# Mutating a minibinder against a ChsH2 zinc ribbon protein

The starting design was a 64-residue minibinder set against the ChsH2 rubredoxin-like zinc ribbon domain-containing protein of a Candidatus Lokiarchaeota archaeon.

Target sequence: MTFIEKQTDPTAPTHWRGNMQADYFYSNGVAGDKLFKYIKNNDGFLATPCKKCNKVLFPPRMYCENCFEEIPEDQWIQVPATGTVRLFTIATINAHGEKMKEPKIMALINIDETDGALLGVINAKEWEKDYTDLKVKAIFKSKEEREGTLKDILYWNIIS

Starting design: DSSGSKLYVEFRSKKKGEPFVIEVDKDEDGLDILVKAIKEISDENFSEEQLEFLRFQLKEMLLS

The binder's first strand paired with the target strand around Phe88 and Ile90, while its two helices covered a hydrophobic surface including target Leu87, Leu108, Leu118 and Leu119. All structures and binding effects described here were computed, not measured. Each mutant was made from, and compared with, the best design so far. Residues belong to the binder unless assigned to the target.

## Lys26→Gln and Leu51→Ile

Neither Lys26, in a loop, nor Leu51, in the second helix, touched the target steadily. The mutant ranked about the same and was not kept. Gln26 only grazed target Ala95, and Ile51 stayed uninvolved.

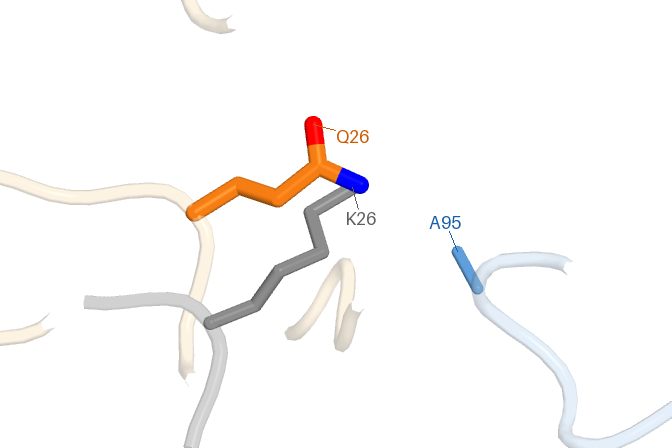
Lys26→Gln near target Ala95, with the old side chain gray, the new one orange and the target blue. Each close-up shows one of several predicted models, with close polar atoms joined by dashes; the text goes by what most predictions agree on, which may be fewer bonds.

## Arg12→Lys, Glu44→Ala and Phe53→Asn

Arg12 lay against target Phe88 and Ile90, Glu44 brushed target Arg86 and Asn110, and Phe53 rested on target Pro59, Leu118 and Leu150. This combination ranked worse, with no reliable placement on the target. Putting polar asparagine into the hydrophobic site of Phe53 was a plausible, though not isolated, cause.

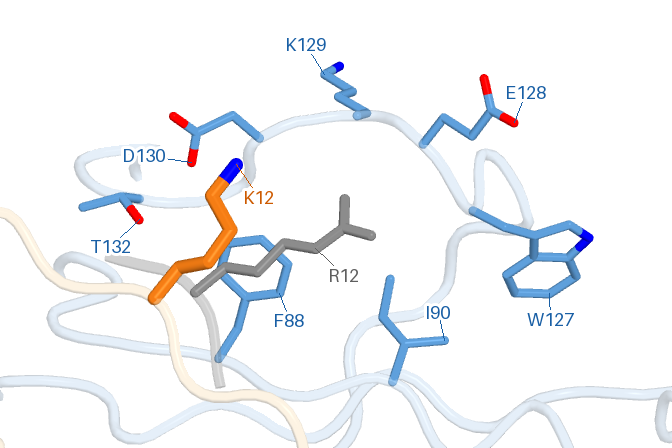
Arg12→Lys beside target Phe88 and Ile90.

## Arg12→Tyr and Glu44→Met

Arg12 hydrogen-bonded to target Phe88 backbone to backbone, whereas the loop residue Glu44 made only glancing contact. The mutant came out far ahead in the prediction and became the best design so far. Tyr12 preserved the strand contacts, and Met44 settled against target Arg86, Asn110, Gly116 and Ala117. Flexible, nonpolar methionine probably filled space that glutamate had left open, although the two mutations shared the credit.

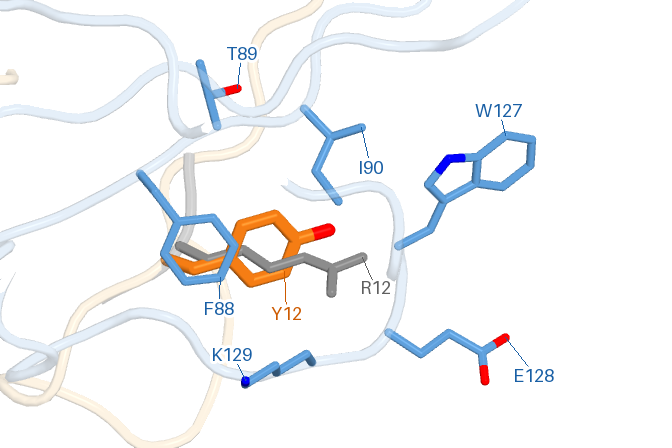
Arg12→Tyr beside target Phe88, Thr89 and Ile90.

## Gln50→Leu, Arg55→Lys and Gln57→Ser

In the second helix, Gln50 and Gln57 hydrogen-bonded to the backbone of target Phe58 and Leu119, respectively; Arg55 had no steady partner. The result ranked far worse. Leu50 met target Gly116, Ser57 touched only target Leu119, and both bonds vanished. Leucine's side chain cannot hydrogen-bond, and serine was probably too short.

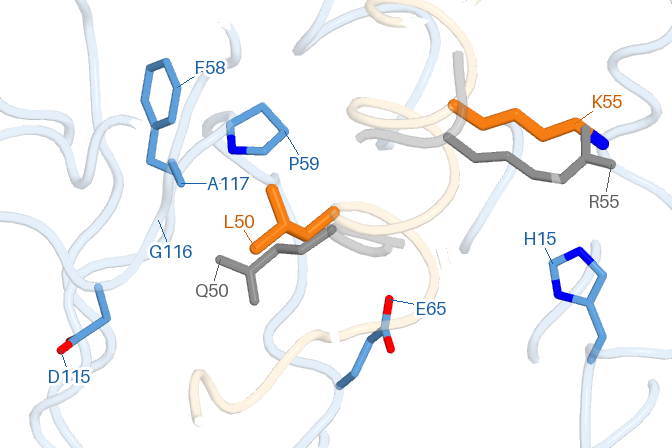
Gln50→Leu and Arg55→Lys, with target Phe58, Asp115 and Gly116.

## Glu10→His, Lys14→Tyr and Asp29→Gln

Glu10 bonded through its backbone to target Thr89, Lys14 formed a salt bridge with target Asp130, and Asp29 made no steady contact. The prediction put this mutant behind. His10 retained the bond, but Tyr14 lay against target Arg86 instead, suggesting that the lost charge pair mattered.

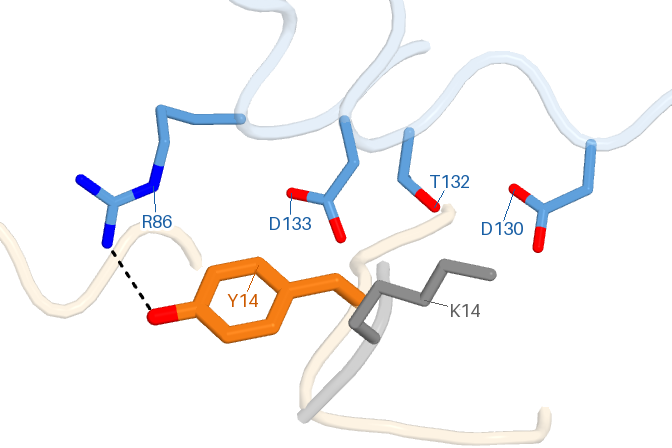
Lys14→Tyr among target Arg86, Asp130 and Asp133.

## Glu10→Ile and Phe11→Ser

Next to Glu10 and its bond to target Thr89, Phe11 covered target Leu87 and Thr89. Replacing both gave a worse ranking. The new residues merely skimmed the target strand, perhaps because small, polar serine could not supply the ring's packing.

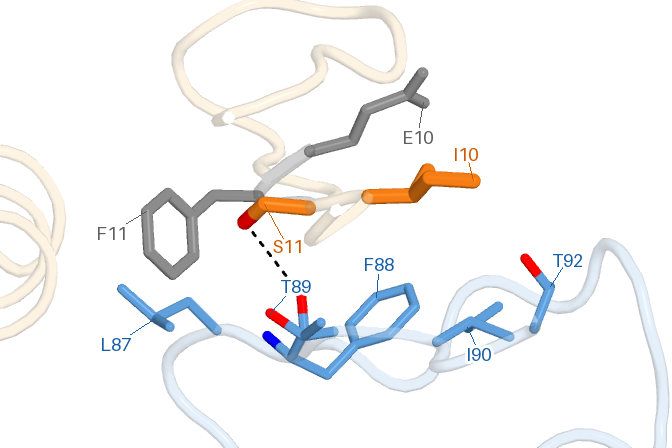
Glu10→Ile and Phe11→Ser along target Leu87 to Ile90.

## Val24→Gln and Leu54→Ile

Val24, in the second strand, had no steady target contact, while Leu54 pressed against target Leu108 and Leu118. The pair came out behind in the prediction. Ile54 kept only the Leu108 contact, so branching nearer the backbone may have fitted less well. Gln24 might also have disturbed the binder's fold.

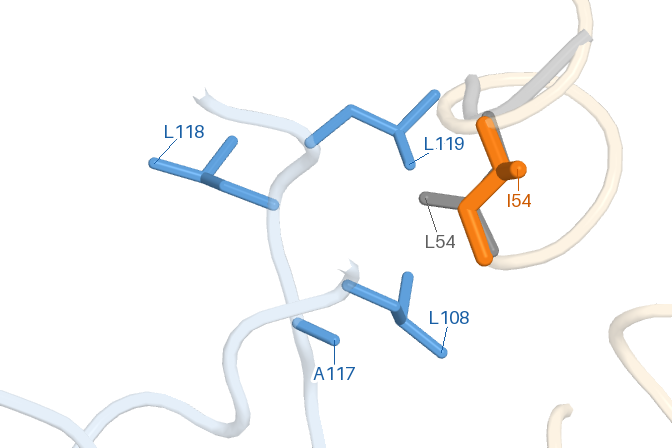
Leu54→Ile facing target Leu108 and Leu118.

## Val9→Leu and Glu49→Ser

Val9 lightly touched target Thr89, and Glu49, early in the second helix, formed a salt bridge with target Arg61. The mutant ranked better and was carried forward. Leu9 remained marginal, but Ser49 hydrogen-bonded to target Glu65 through both backbone and side chain. A small neutral donor plausibly suited this acidic neighbor well enough to offset the lost bridge.

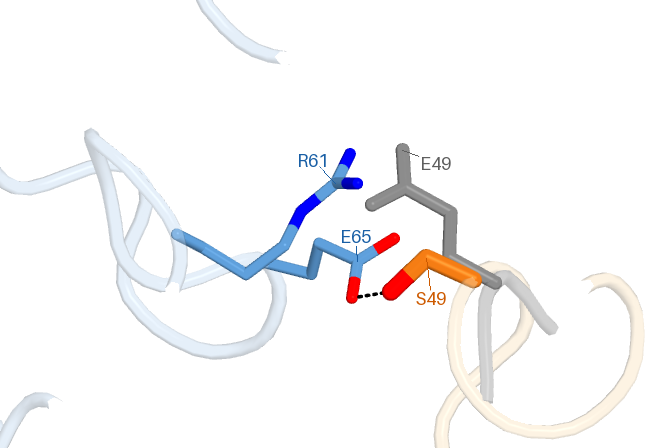
Glu49→Ser near target Arg61 and Glu65.

## Phe46→Leu and Leu58→Ile

Phe46 reached from its loop to target Leu108 and Ala117, and Leu58 leaned on target Leu119. With these mutations the design fell far behind in the prediction. Ile58 held its contact, whereas Leu46 lost both partners and only brushed target Asp115. The larger ring seemed necessary to reach that hydrophobic patch.

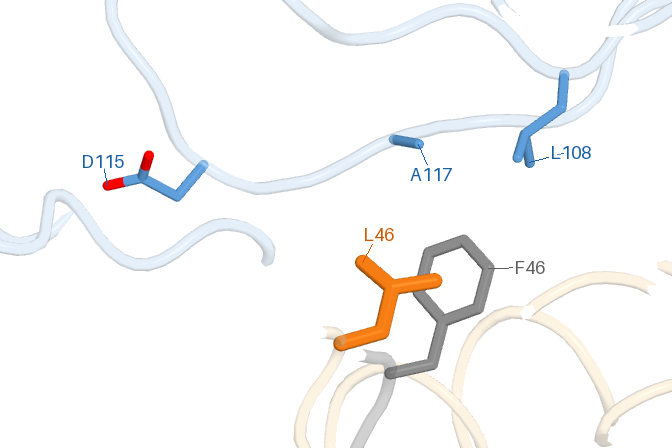
Phe46→Leu with target Leu108, Asp115 and Ala117.

## Tyr12→Ile, Ser42→Gln and Arg55→Asp

Tyr12 paired with target Phe88, Ser42 made a backbone hydrogen bond to target Arg86, and Arg55 grazed target Arg17. This mutant ranked far worse and could not be positioned with confidence, leaving no contacts to explain which mutation was responsible.

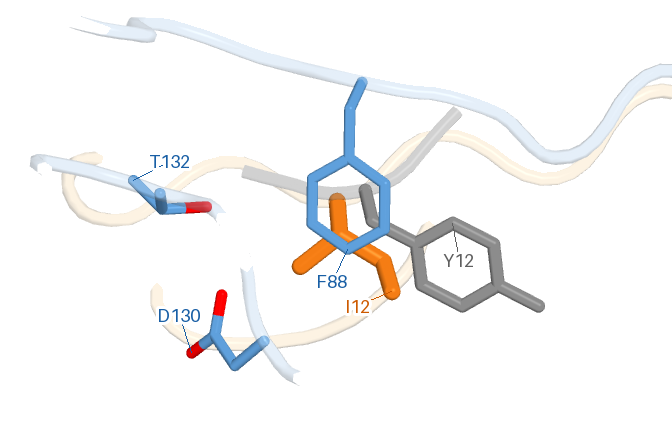
Tyr12→Ile near target Phe88, Asp130 and Thr132.

## Tyr12→Phe, Lys14→Arg and Leu58→Tyr

Here Tyr12 sat on target Phe88, Lys14 paired with target Asp130, and Leu58 met target Leu119. The prediction placed the mutant far behind. Yet all those contacts survived, and Arg14 added a salt bridge to target Asp133. The contacts did not explain the decline, although bulky Tyr58 may have crowded the helix face.

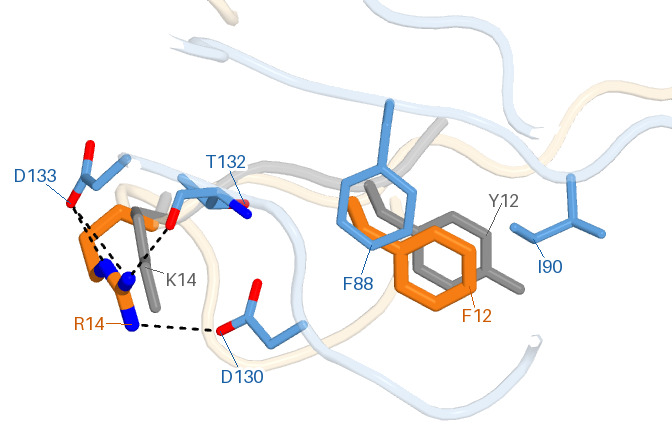
Tyr12→Phe and Lys14→Arg with target Phe88, Asp130 and Asp133.

## Arg55→Ala and Leu62→Trp

Arg55 scarcely reached target Arg17, while Leu62, near the end of the second helix, lay on target Met106. A far worse ranking followed. Ala55 had no steady partner, Trp62 only skimmed target Ala95, and Leu54 lost target Leu108. The large indole may have displaced the helix.

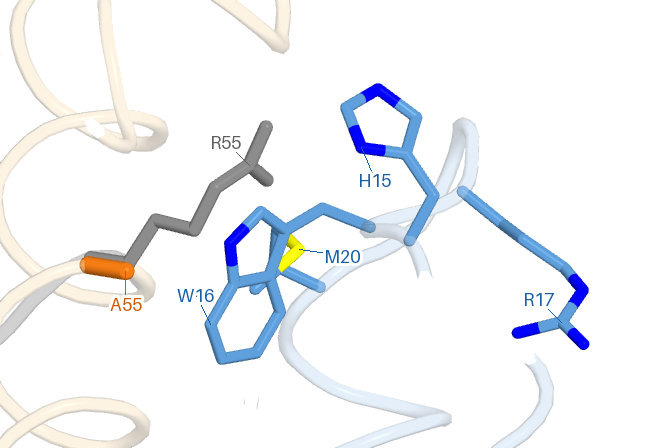
Arg55→Ala near target Trp16 and Arg17.

## Phe11→Tyr and Asp32→Glu

Phe11 covered target Leu87 and Thr89; Asp32, in the first helix, lacked steady contact. The mutant came out far behind in the prediction. Tyr11 kept both partners, though Ser13 lost target Leu87. Burying a hydroxyl could have been costly, but the contacts offered no clear explanation.

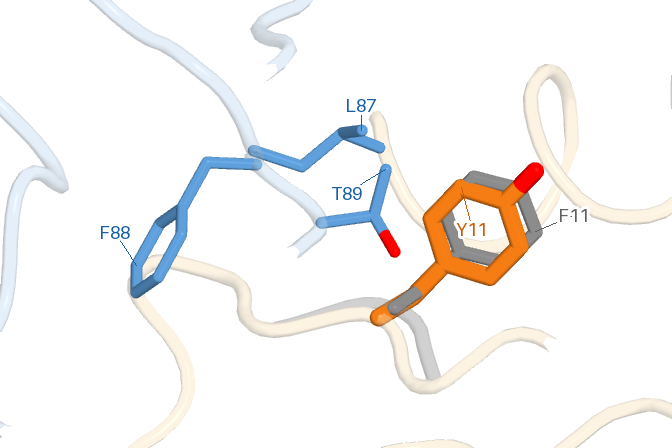
Phe11→Tyr against target Leu87 and Thr89.

## Lys14→Gly and Asp32→Tyr

Besides its salt bridge to target Asp130, Lys14 touched target Thr132 and Asp133, while Asp32 had no steady partner. These mutations ranked worse. Tyr32 gained nothing and Gly14 left only faint contact, again suggesting that this acidic patch favored a positive side chain.

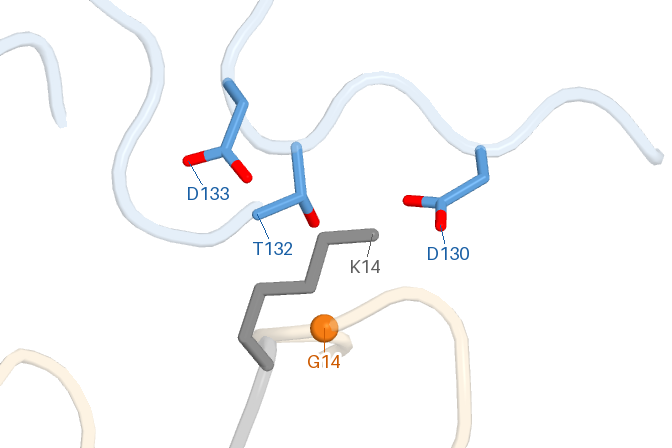
Lys14→Gly beside target Asp130, Thr132 and Asp133.

## Glu48→Gln and Leu58→Arg

Glu48 just reached target Glu65, and Leu58 rested against target Leu119. The mutant ranked far worse, with no dependable binding orientation. Forcing a charge against a hydrophobic surface made Arg58 the likelier cause.

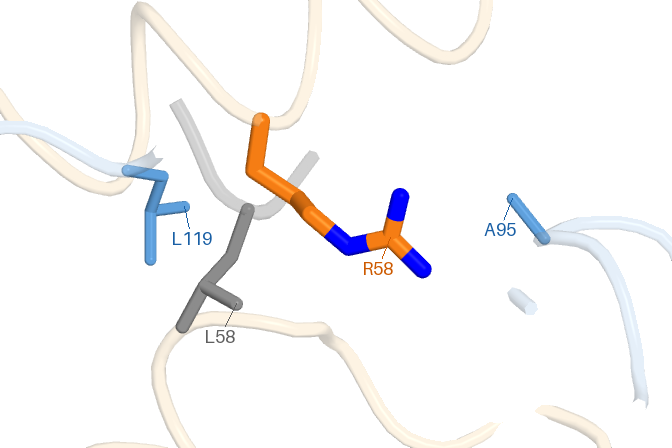
Leu58→Arg near target Ala95 and Leu119.

## Ser5→Leu, Ile41→Leu and Glu48→Pro

Ser5 made no steady contact, Ile41 in the first helix lay on target Leu87, and Glu48 brushed target Glu65. The trio came out ahead in the prediction and became the best design so far. New contacts did not account for this: Leu5 had none, and Leu41 and Pro48 touched their partners only lightly. Proline may have steadied the start of the second helix while removing a negative charge near target Glu65.

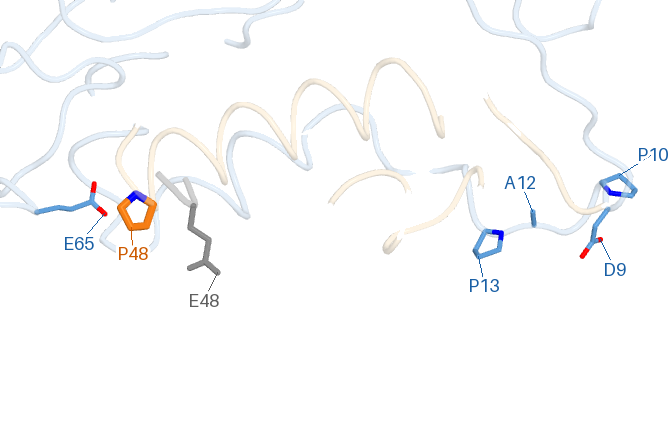
Glu48→Pro near target Pro10, Pro13 and Glu65.

## Ile38→Val and Asp43→Ser

Ile38, in the first helix, contacted target Leu108, and Asp43 grazed target Arg86. The prediction scarcely distinguished this mutant from its parent, which was retained. Val38 met target Leu87 instead, perhaps compensating for contacts lost elsewhere, and Ser43 had no steady partner.

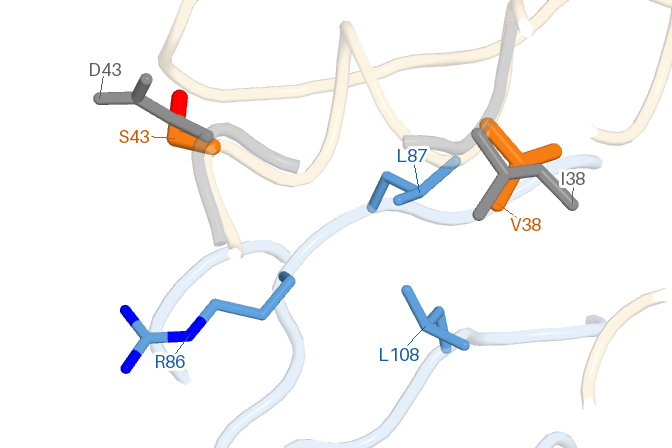
Ile38→Val and Asp43→Ser with target Arg86, Leu87 and Leu108.

## Lys26→Arg and Pro48→Tyr

Lys26 lacked a steady partner, and Pro48 lightly touched target Glu65. The ranking was essentially unchanged, so neither mutation was adopted. Arg26 brushed target Ala95 and Tyr48 lay against target Trp16, a peripheral contact that apparently brought no net gain.

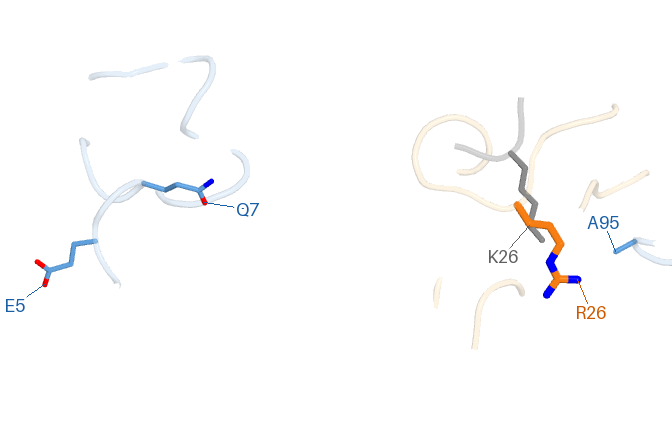
Lys26→Arg near target Glu5, Gln7 and Ala95.

## Leu5→Asp and Tyr12→Arg

Leu5 had no steady target contact, whereas Tyr12 covered target Phe88 and Ile90. This mutant ranked worse. Asp5 stayed uninvolved, and the restored Arg12 kept the strand contacts while adding a hydrogen bond to the backbone of target Trp127. The contacts thus gave no explanation, although tyrosine's ring may have suited the hydrophobic strand better.

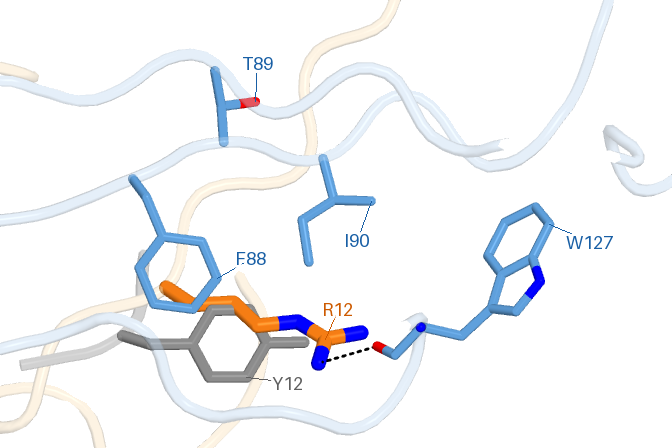
Tyr12→Arg with target Phe88, Ile90 and Trp127.

## The resulting design

The best design overall carried Ser5→Leu, Val9→Leu, Arg12→Tyr, Ile41→Leu, Glu44→Met, Glu48→Pro and Glu49→Ser. It ranked far better than the starting design, and its interface was predicted with confidence.

Final design: DSSGLKLYLEFYSKKKGEPFVIEVDKDEDGLDILVKAIKELSDMNFSPSQLEFLRFQLKEMLLS

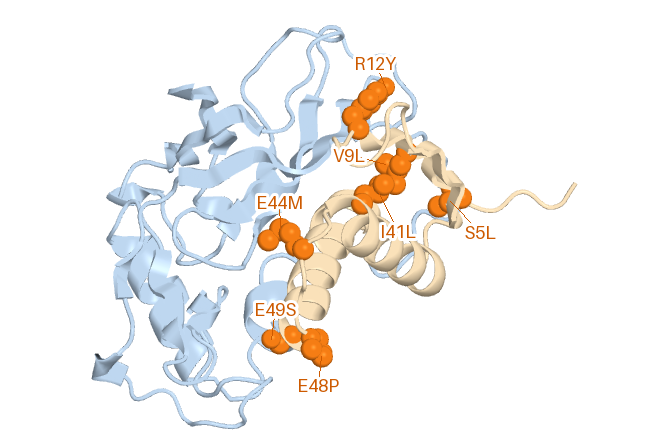
The final complex, with the target pale blue, the binder pale orange and side chains differing from the start as orange spheres.

## What the predictions favored

Because mutations came in groups, preferences at single positions remained inferences. Along the target strand from Leu87 to Ile90, the predictions favored backbone pairing supported by Phe11 and Tyr12, followed by positive Lys14 facing target Asp130.

Over the hydrophobic surface around target Leu108, Leu118 and Leu119, they favored closely fitted nonpolar side chains: aromatic Phe46 and Phe53, with Leu54 and Leu58. Met44 extended this coverage toward target Ala117, and Met61 toward target Met106. Polar contacts came from Gln50 and Gln57, long enough to reach the target backbone, small neutral Ser49 beside target Glu65, and Glu60 opposite target Lys151.

Positions 26 and 48 appeared tolerant, as did valine at 38. The changes to avoid were those found in mutants that ranked worse: shrinking Phe11, Phe46 or Phe53, adding a hydroxyl at 11, removing the charge at 14, replacing the two glutamines, putting isoleucine at 54 or 58, introducing bulk or charge at 58, and placing tryptophan at 62.